The binder covers a surface of the Methanothrix DNA-binding protein Tfx in which helices and adjoining loops present a nonpolar patch bordered by charged side chains. The binder is an 81-residue helical miniprotein. All structures and binding outcomes described here are computational estimates, and none has been measured.

Target sequence: MTGRPLSRSSFLTERQVQVLKMRIAGCSQEEIARQLGTTRANVAILEKRARQNIERARTTVQIWKEIQAPVAVVLPAGTDLFEIPARIFQEADARGVRIPLTSVDLVVQLREKAPHLFHKRVLERSTEVRVTLQGEVLVN

Starting binder sequence: MNKEAVEFLERAAKDRAYYYYFFEFTEASLERNLSMALRLIKIFKEADVDLSEEAILRAYARNMPPEARKAFYEKAEKELS

The predicted pose of the binder on its target:
Amino acid sequence: MTGRPLSRSSFLTERQVQVLKMRIAGCSQEEIARQLGTTRANVAILEKRARQNIERARTTVQIWKEIQAPVAVVLPAGTDLFEIPARIFQEADARGVRIPLTSVDLVVQLREKAPHLFHKRVLERSTEVRVTLQGEVLVN
Amino acid sequence: MNKEAVEFLERAAKDRAYYYYFFEFTEASLERNLSMALRLIKIFKEADVDLSEEAILRAYARNMPPEARKAFYEKAEKELS
């Protein structure tokens, strides 16, 4: 983008982007402060705010994906892992939606994304599971 | 208990029309099938499912041509040894 920083289209300021780039490159906050002609304390504030902005943006995108997910199922505690795909496909069928995932994909994504929700093969608590048209499994 | 896991595995093997048949016979599809089989072996063990590693591997190898099947089992043996 000639003459325009990416920060104009994001929640990150030019200074915040610069600080993050230098941190990824391995610079300490003190080294960054020296390079930018400012204090280490100011660099720490810039970095903290930059990371908060990144987290807010990530959460915003996640919420949008959840709003757009056409398939949503609330699975009660005690639901067996191997029953879950059938419940998701049943909801998808009821909505006239095809999910680009197999039963194995669903089980694998759930166990890997949210292992803490299971004791052996059953859910320990009531869980909402959403599936996007692109095949991403989202758990609350 | 084993019945649900066996039915799940058999359905997964038939669901290839949804996803896995697009990748048959490529090195990428072989590696993908191996990765999924190994991940499922781990998951079944963690879920205390009484179904053998061989049964899971066999479900994934069922539709492979002989040459791909041989390579699949050799790679699986290496990873599980």

Mutations are always in the binder, and each mutant is compared with the baseline, the best design up to that point.

L40->F is predicted to impair binding severely. In the baseline, this leucine of helix 2 rests against target V104. The mutant cannot be placed reliably on the target, so its contacts are unknown, but a rigid aromatic ring may be too bulky for the space.

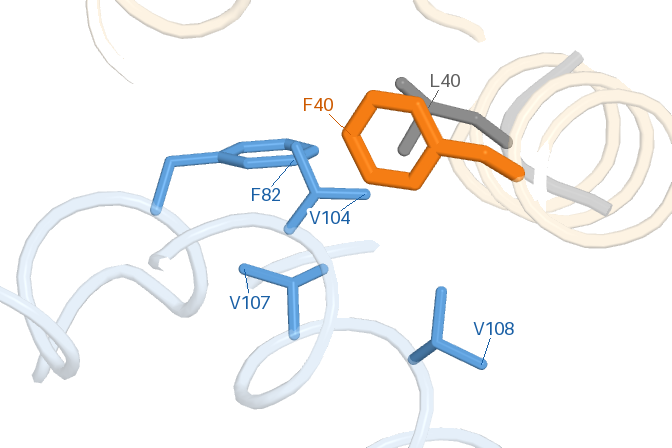
L40->F beside target F82, V104, V107 and V108, with the old side chain in gray, the new one in orange and target residues in blue. Each close-up shows one of several predicted models, with close polar atoms joined by dashes; some don't hold up in repeat predictions, and the text doesn't count them.

D48->N leaves predicted binding essentially unchanged. The aspartate, in the loop after helix 2, forms a salt bridge with target K120. Asparagine keeps the contact without the charge, suggesting that this ion pair contributes little. The baseline retains D48.

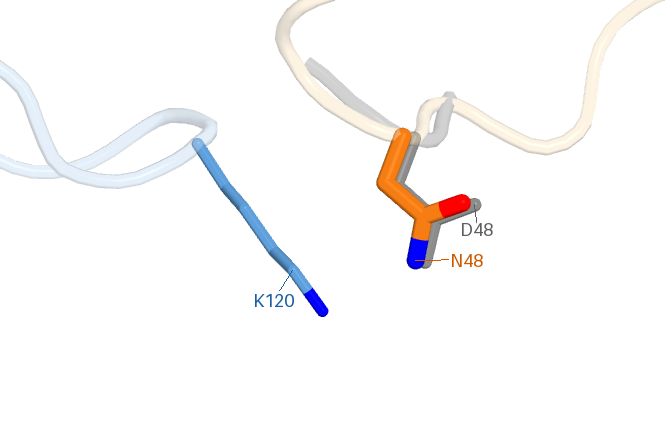
D48->N beside target K120.

The double mutation A5->K/V49->M is predicted to impair binding. A5 in helix 1 and the loop residue V49 both touch target F82. Longer side chains might crowd that ring, but the modelled complex is too uncertain to show this, and neither mutation can be blamed individually.

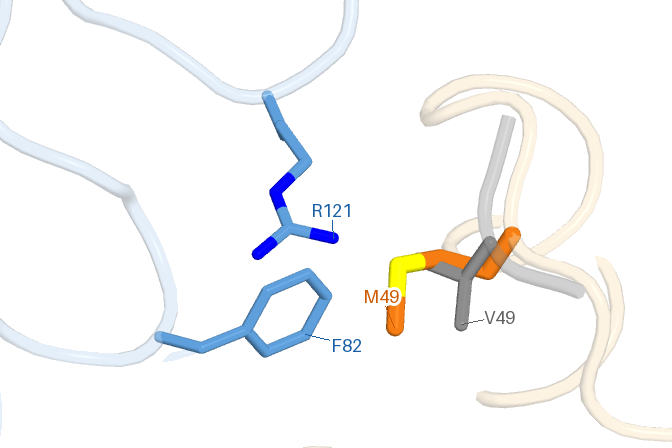
V49->M near target F82 and R121.

With E46->Q, predicted binding holds steady. The helix 2 glutamate pairs with target R111, whereas glutamine only grazes R111 and K120. This salt bridge also appears dispensable, perhaps because water competes for charges at the rim. The mutation is not kept.

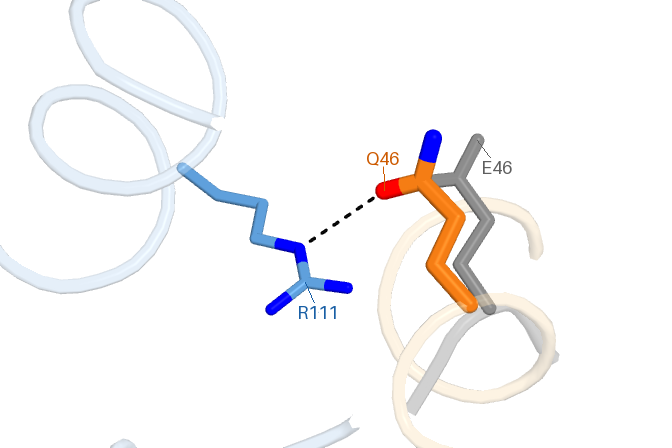
E46->Q beside target R111.

V49->Q makes no appreciable difference to predicted binding. The side chain leaves target F82 and instead lies against R121, forming a hydrogen bond. Elsewhere, binder M36, I43 and Y60 gain contacts while A12 loses one. These exchanges may balance out, and valine stays in the baseline.

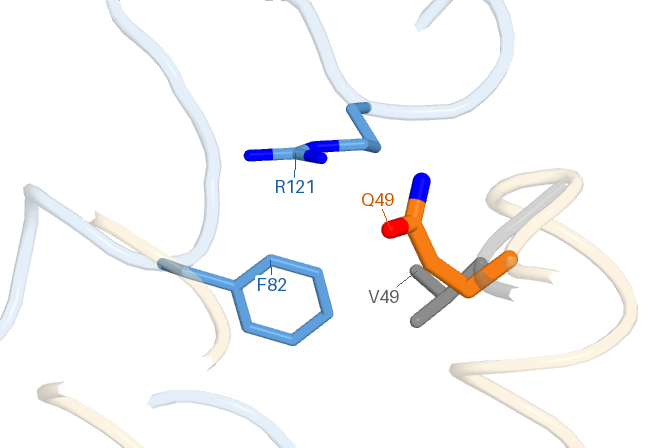
V49->Q near target F82 and R121.

For Y18->M/L40->F, the prediction is a large impairment of binding. Y18, in helix 1, has no persistent target contact, while L40 meets target V104. No dependable binding mode emerges. Since L40->F alone has a similar effect, the phenylalanine is probably sufficient to explain the result.

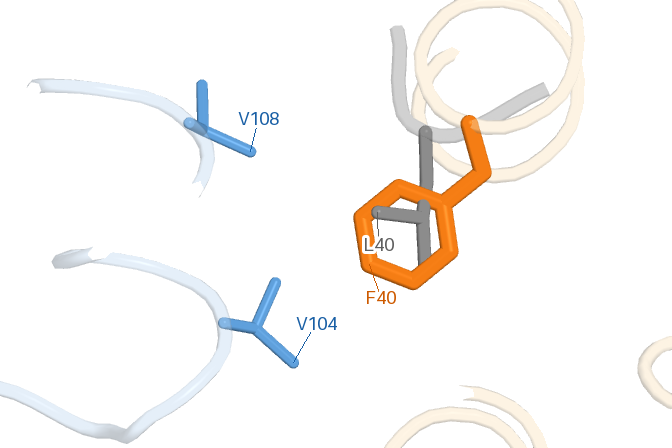
L40->F beside target V104 and V108.

A47->G is predicted to improve binding. The alanine at the end of helix 2 presses against target R121, whereas glycine only brushes K120 and R121. Binder F8 now reaches target P85, E4 approaches the like-charged D80, and A12 loses V104. Removing the methyl group may let the binder settle differently, although the contacts offer no clear explanation. This mutant becomes the baseline.

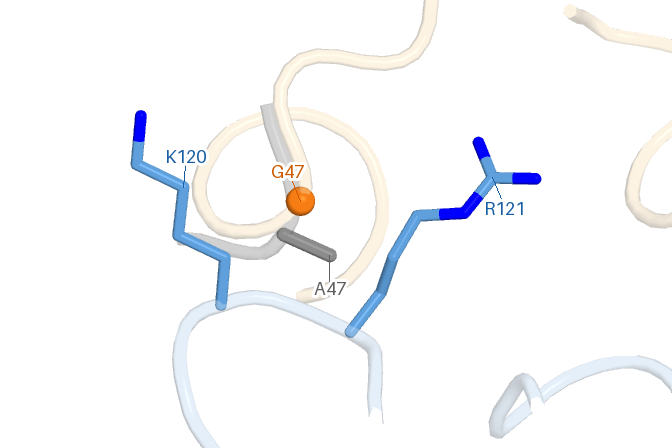
A47->G near target K120 and R121.

I43->K is predicted to impair binding sharply. From helix 2, the isoleucine contacts target F82, V107, V108 and R111. The mutant has no trustworthy docked arrangement. A likely cause is that lysine brings a positive charge into a largely nonpolar site next to an arginine.

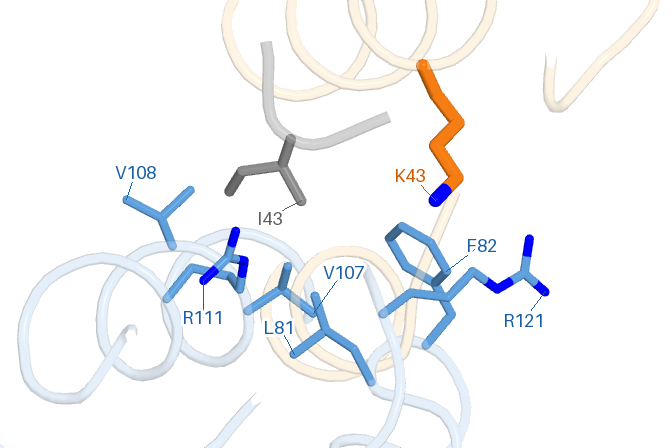
I43->K laid onto the earlier design's pose, with target L81, F82, V107, V108, R111 and R121.

F8->Q/I43->L also brings a large predicted loss of binding. F8, in helix 1, lies against target F82, P85, S103, V104 and V107, sharing F82 and V107 with I43. The mutant's position on the target is unresolved. Replacing the ring with a polar amide plausibly removes much of the hydrophobic contact, but the altered branching at position 43 could also contribute.

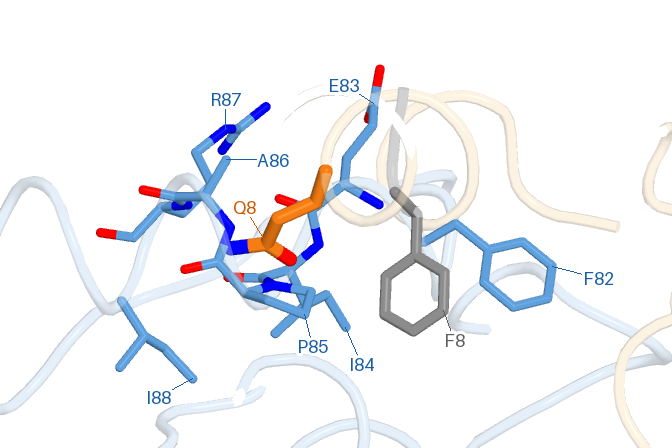
F8->Q laid onto the earlier design's pose, with target F82, E83, I84, P85, A86, R87 and I88.

Binding is predicted to be impaired by Y20->F/M36->Q. Y20 makes no lasting contact with the target, while M36 in helix 2 covers target V104, D105 and V108. Glutamine may suit the two valines poorly. However, the mutant yields no reliable complex, and an effect of Y20->F on the binder's fold cannot be excluded.

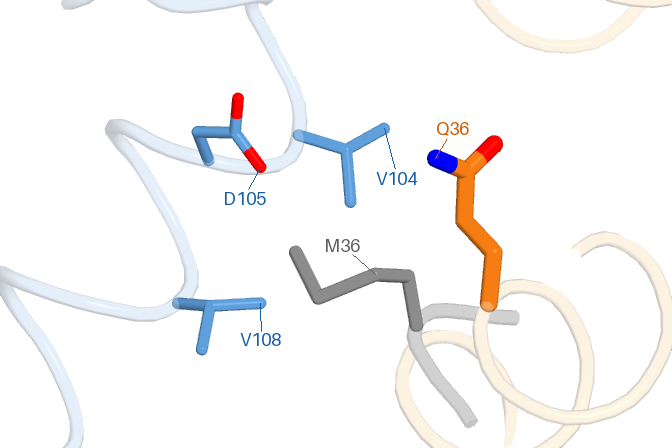
M36->Q beside target V104, D105 and V108.

N2->D/E4->I is predicted to improve binding greatly. In the baseline, E4 of helix 1 forms a salt bridge with target R121 but sits close to the acidic D80 and E83, and N2 in the N-terminal loop scarcely reaches R121. In the mutant, D2 takes over the salt bridge and I4 nestles against target D80, F82 and E83. Binder L40 regains contact with V104, while M1, A5 and V49 each lose a contact.

The pair appears to relieve charge repulsion and add nonpolar contact while still giving the arginine a partner. The share of each mutation is unknown, and both are carried forward.

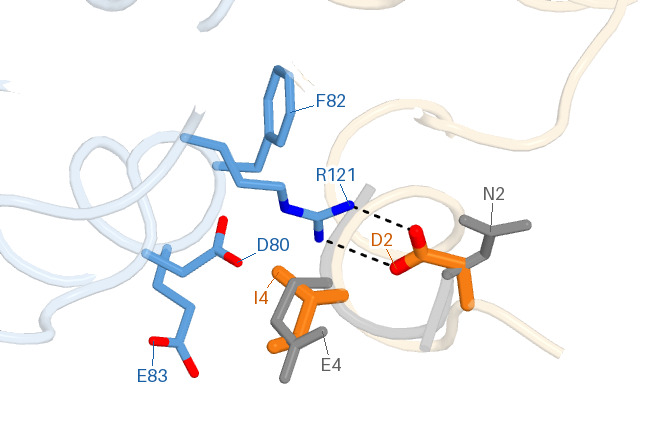
N2->D/E4->I with target D80, F82, E83 and R121.

D15->E is predicted to improve binding. The helix 1 aspartate touches target T102 and hydrogen-bonds to the backbone and side chain of S103. Glutamate preserves these interactions and fits more closely against S103, although binder L40 loses contact with V104. The extra methylene may let the carboxylate reach its partners more comfortably. E15 joins the baseline.

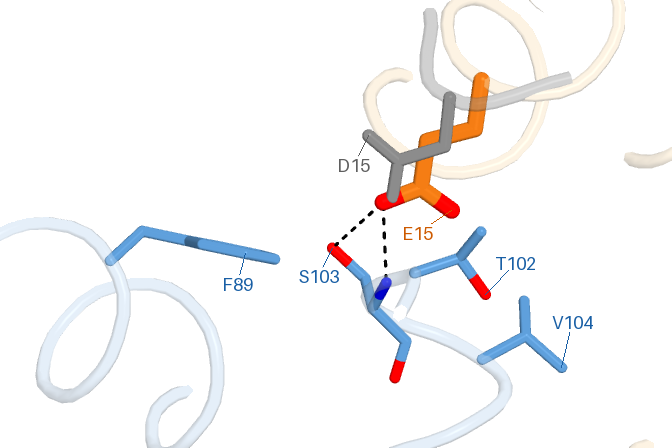
D15->E near target F89, T102, S103 and V104.

Y19->Q has little effect on predicted binding. This helix 1 tyrosine has no consistent target contact, and glutamine only skims target T102. The position seems peripheral to the interface, and the tyrosine is retained.

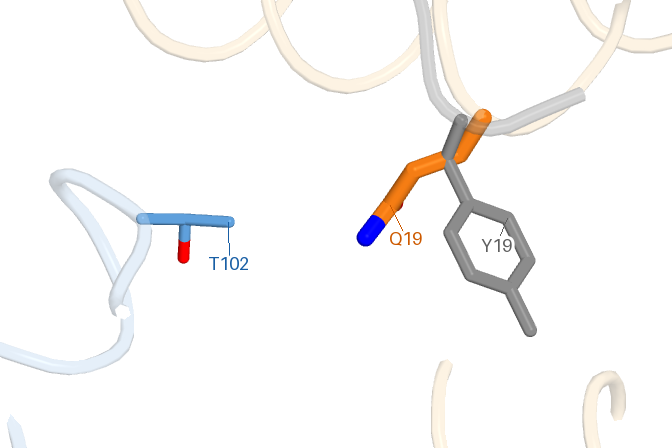
Y19->Q near target T102.

Predicted binding is about the same with M36->L/I43->V. L36 keeps target V104 but gives up D105 and V108, while V43 keeps F82, V108 and R111 but gives up V107. Binder L40 and V49 pick up contacts with V104 and R121, respectively. Both sites seem to tolerate shorter side chains that remain nonpolar, perhaps because neighbours compensate. Neither mutation is adopted.

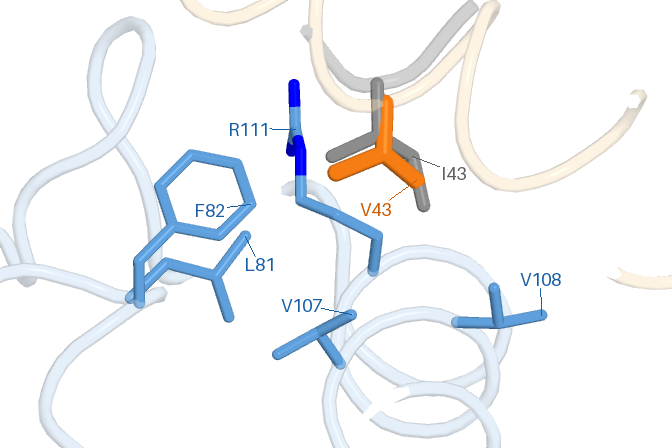
I43->V with target L81, F82, V107, V108 and R111.

D2->R is predicted to impair binding. The salt bridge to target R121 disappears, and the new arginine makes only a glancing contact with it. A backbone hydrogen bond from binder M1 and a contact from V49, both to R121, apparently do not compensate. The result is consistent with a preference for negative over positive charge here, so D2 stays.

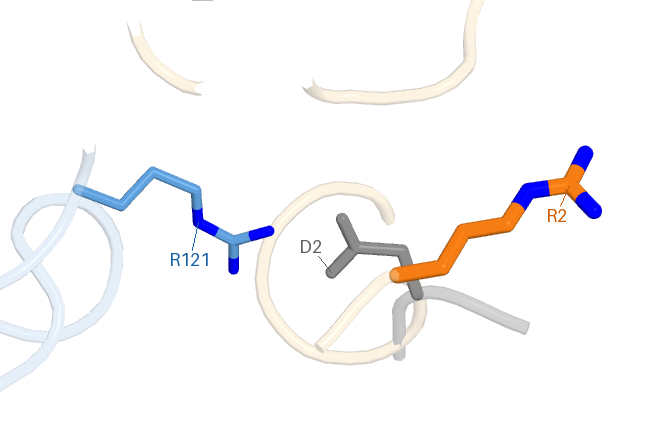
D2->R beside target R121.

F44->S is predicted to be roughly neutral for binding. The helix 2 phenylalanine contacts target F82, whereas serine has no stable target contact. Binder F8 and I43 also lose some contacts, but A5 and L51 now meet F82 and V49 meets R121. These neighbours may make up for the missing ring. The baseline keeps F44.

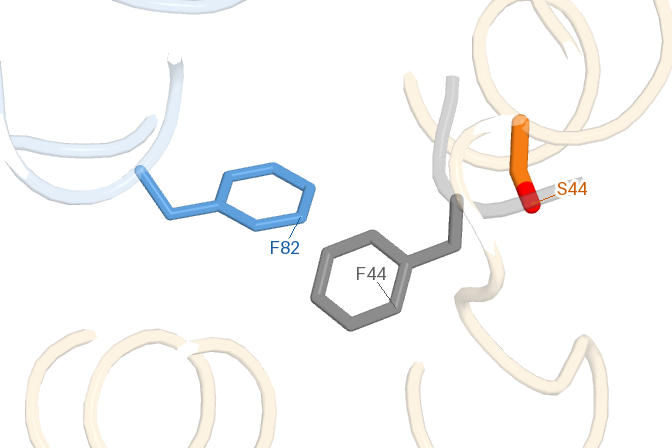
F44->S near target F82.

The best design overall carries N2->D/E4->I/D15->E/A47->G. It has a confidently modelled interface and is predicted to bind far better than the starting design.

Final binder sequence: MDKIAVEFLERAAKERAYYYYFFEFTEASLERNLSMALRLIKIFKEGDVDLSEEAILRAYARNMPPEARKAFYEKAEKELS

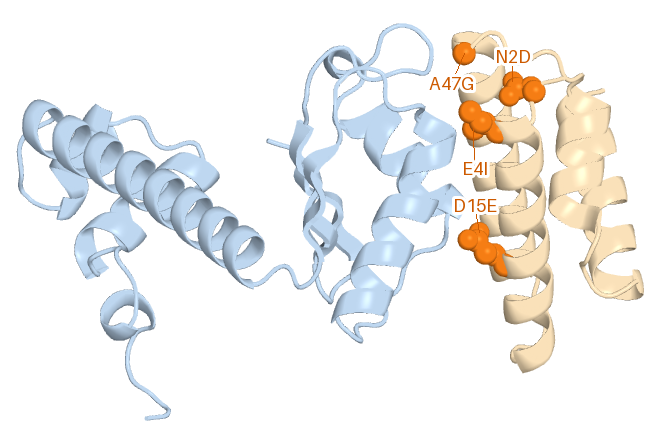
The final complex, with the target in pale blue, the binder in pale orange and side chains that differ from the start as orange spheres.

For this target, the predictions favor nonpolar coverage of F82, V104, V107 and V108, supplied mainly by binder I4, F8, M36 and I43. Leucine at 36 and valine at 43 are tolerated together. Around this core, they favor an acid at position 2 to pair with target R121, a glutamate at 15 to hydrogen-bond with target S103, and glycine at 47. The salt bridges of binder E46 and D48 and the ring of F44 each appear replaceable.

The predictions disfavor phenylalanine at 40, lysine at 43 and arginine at 2. With less certainty, because the evidence comes from double mutants, they also argue against an acid at 4 beside target D80 and E83, polar residues at 8 and 36, and lengthening the side chains at 5 and 49 together.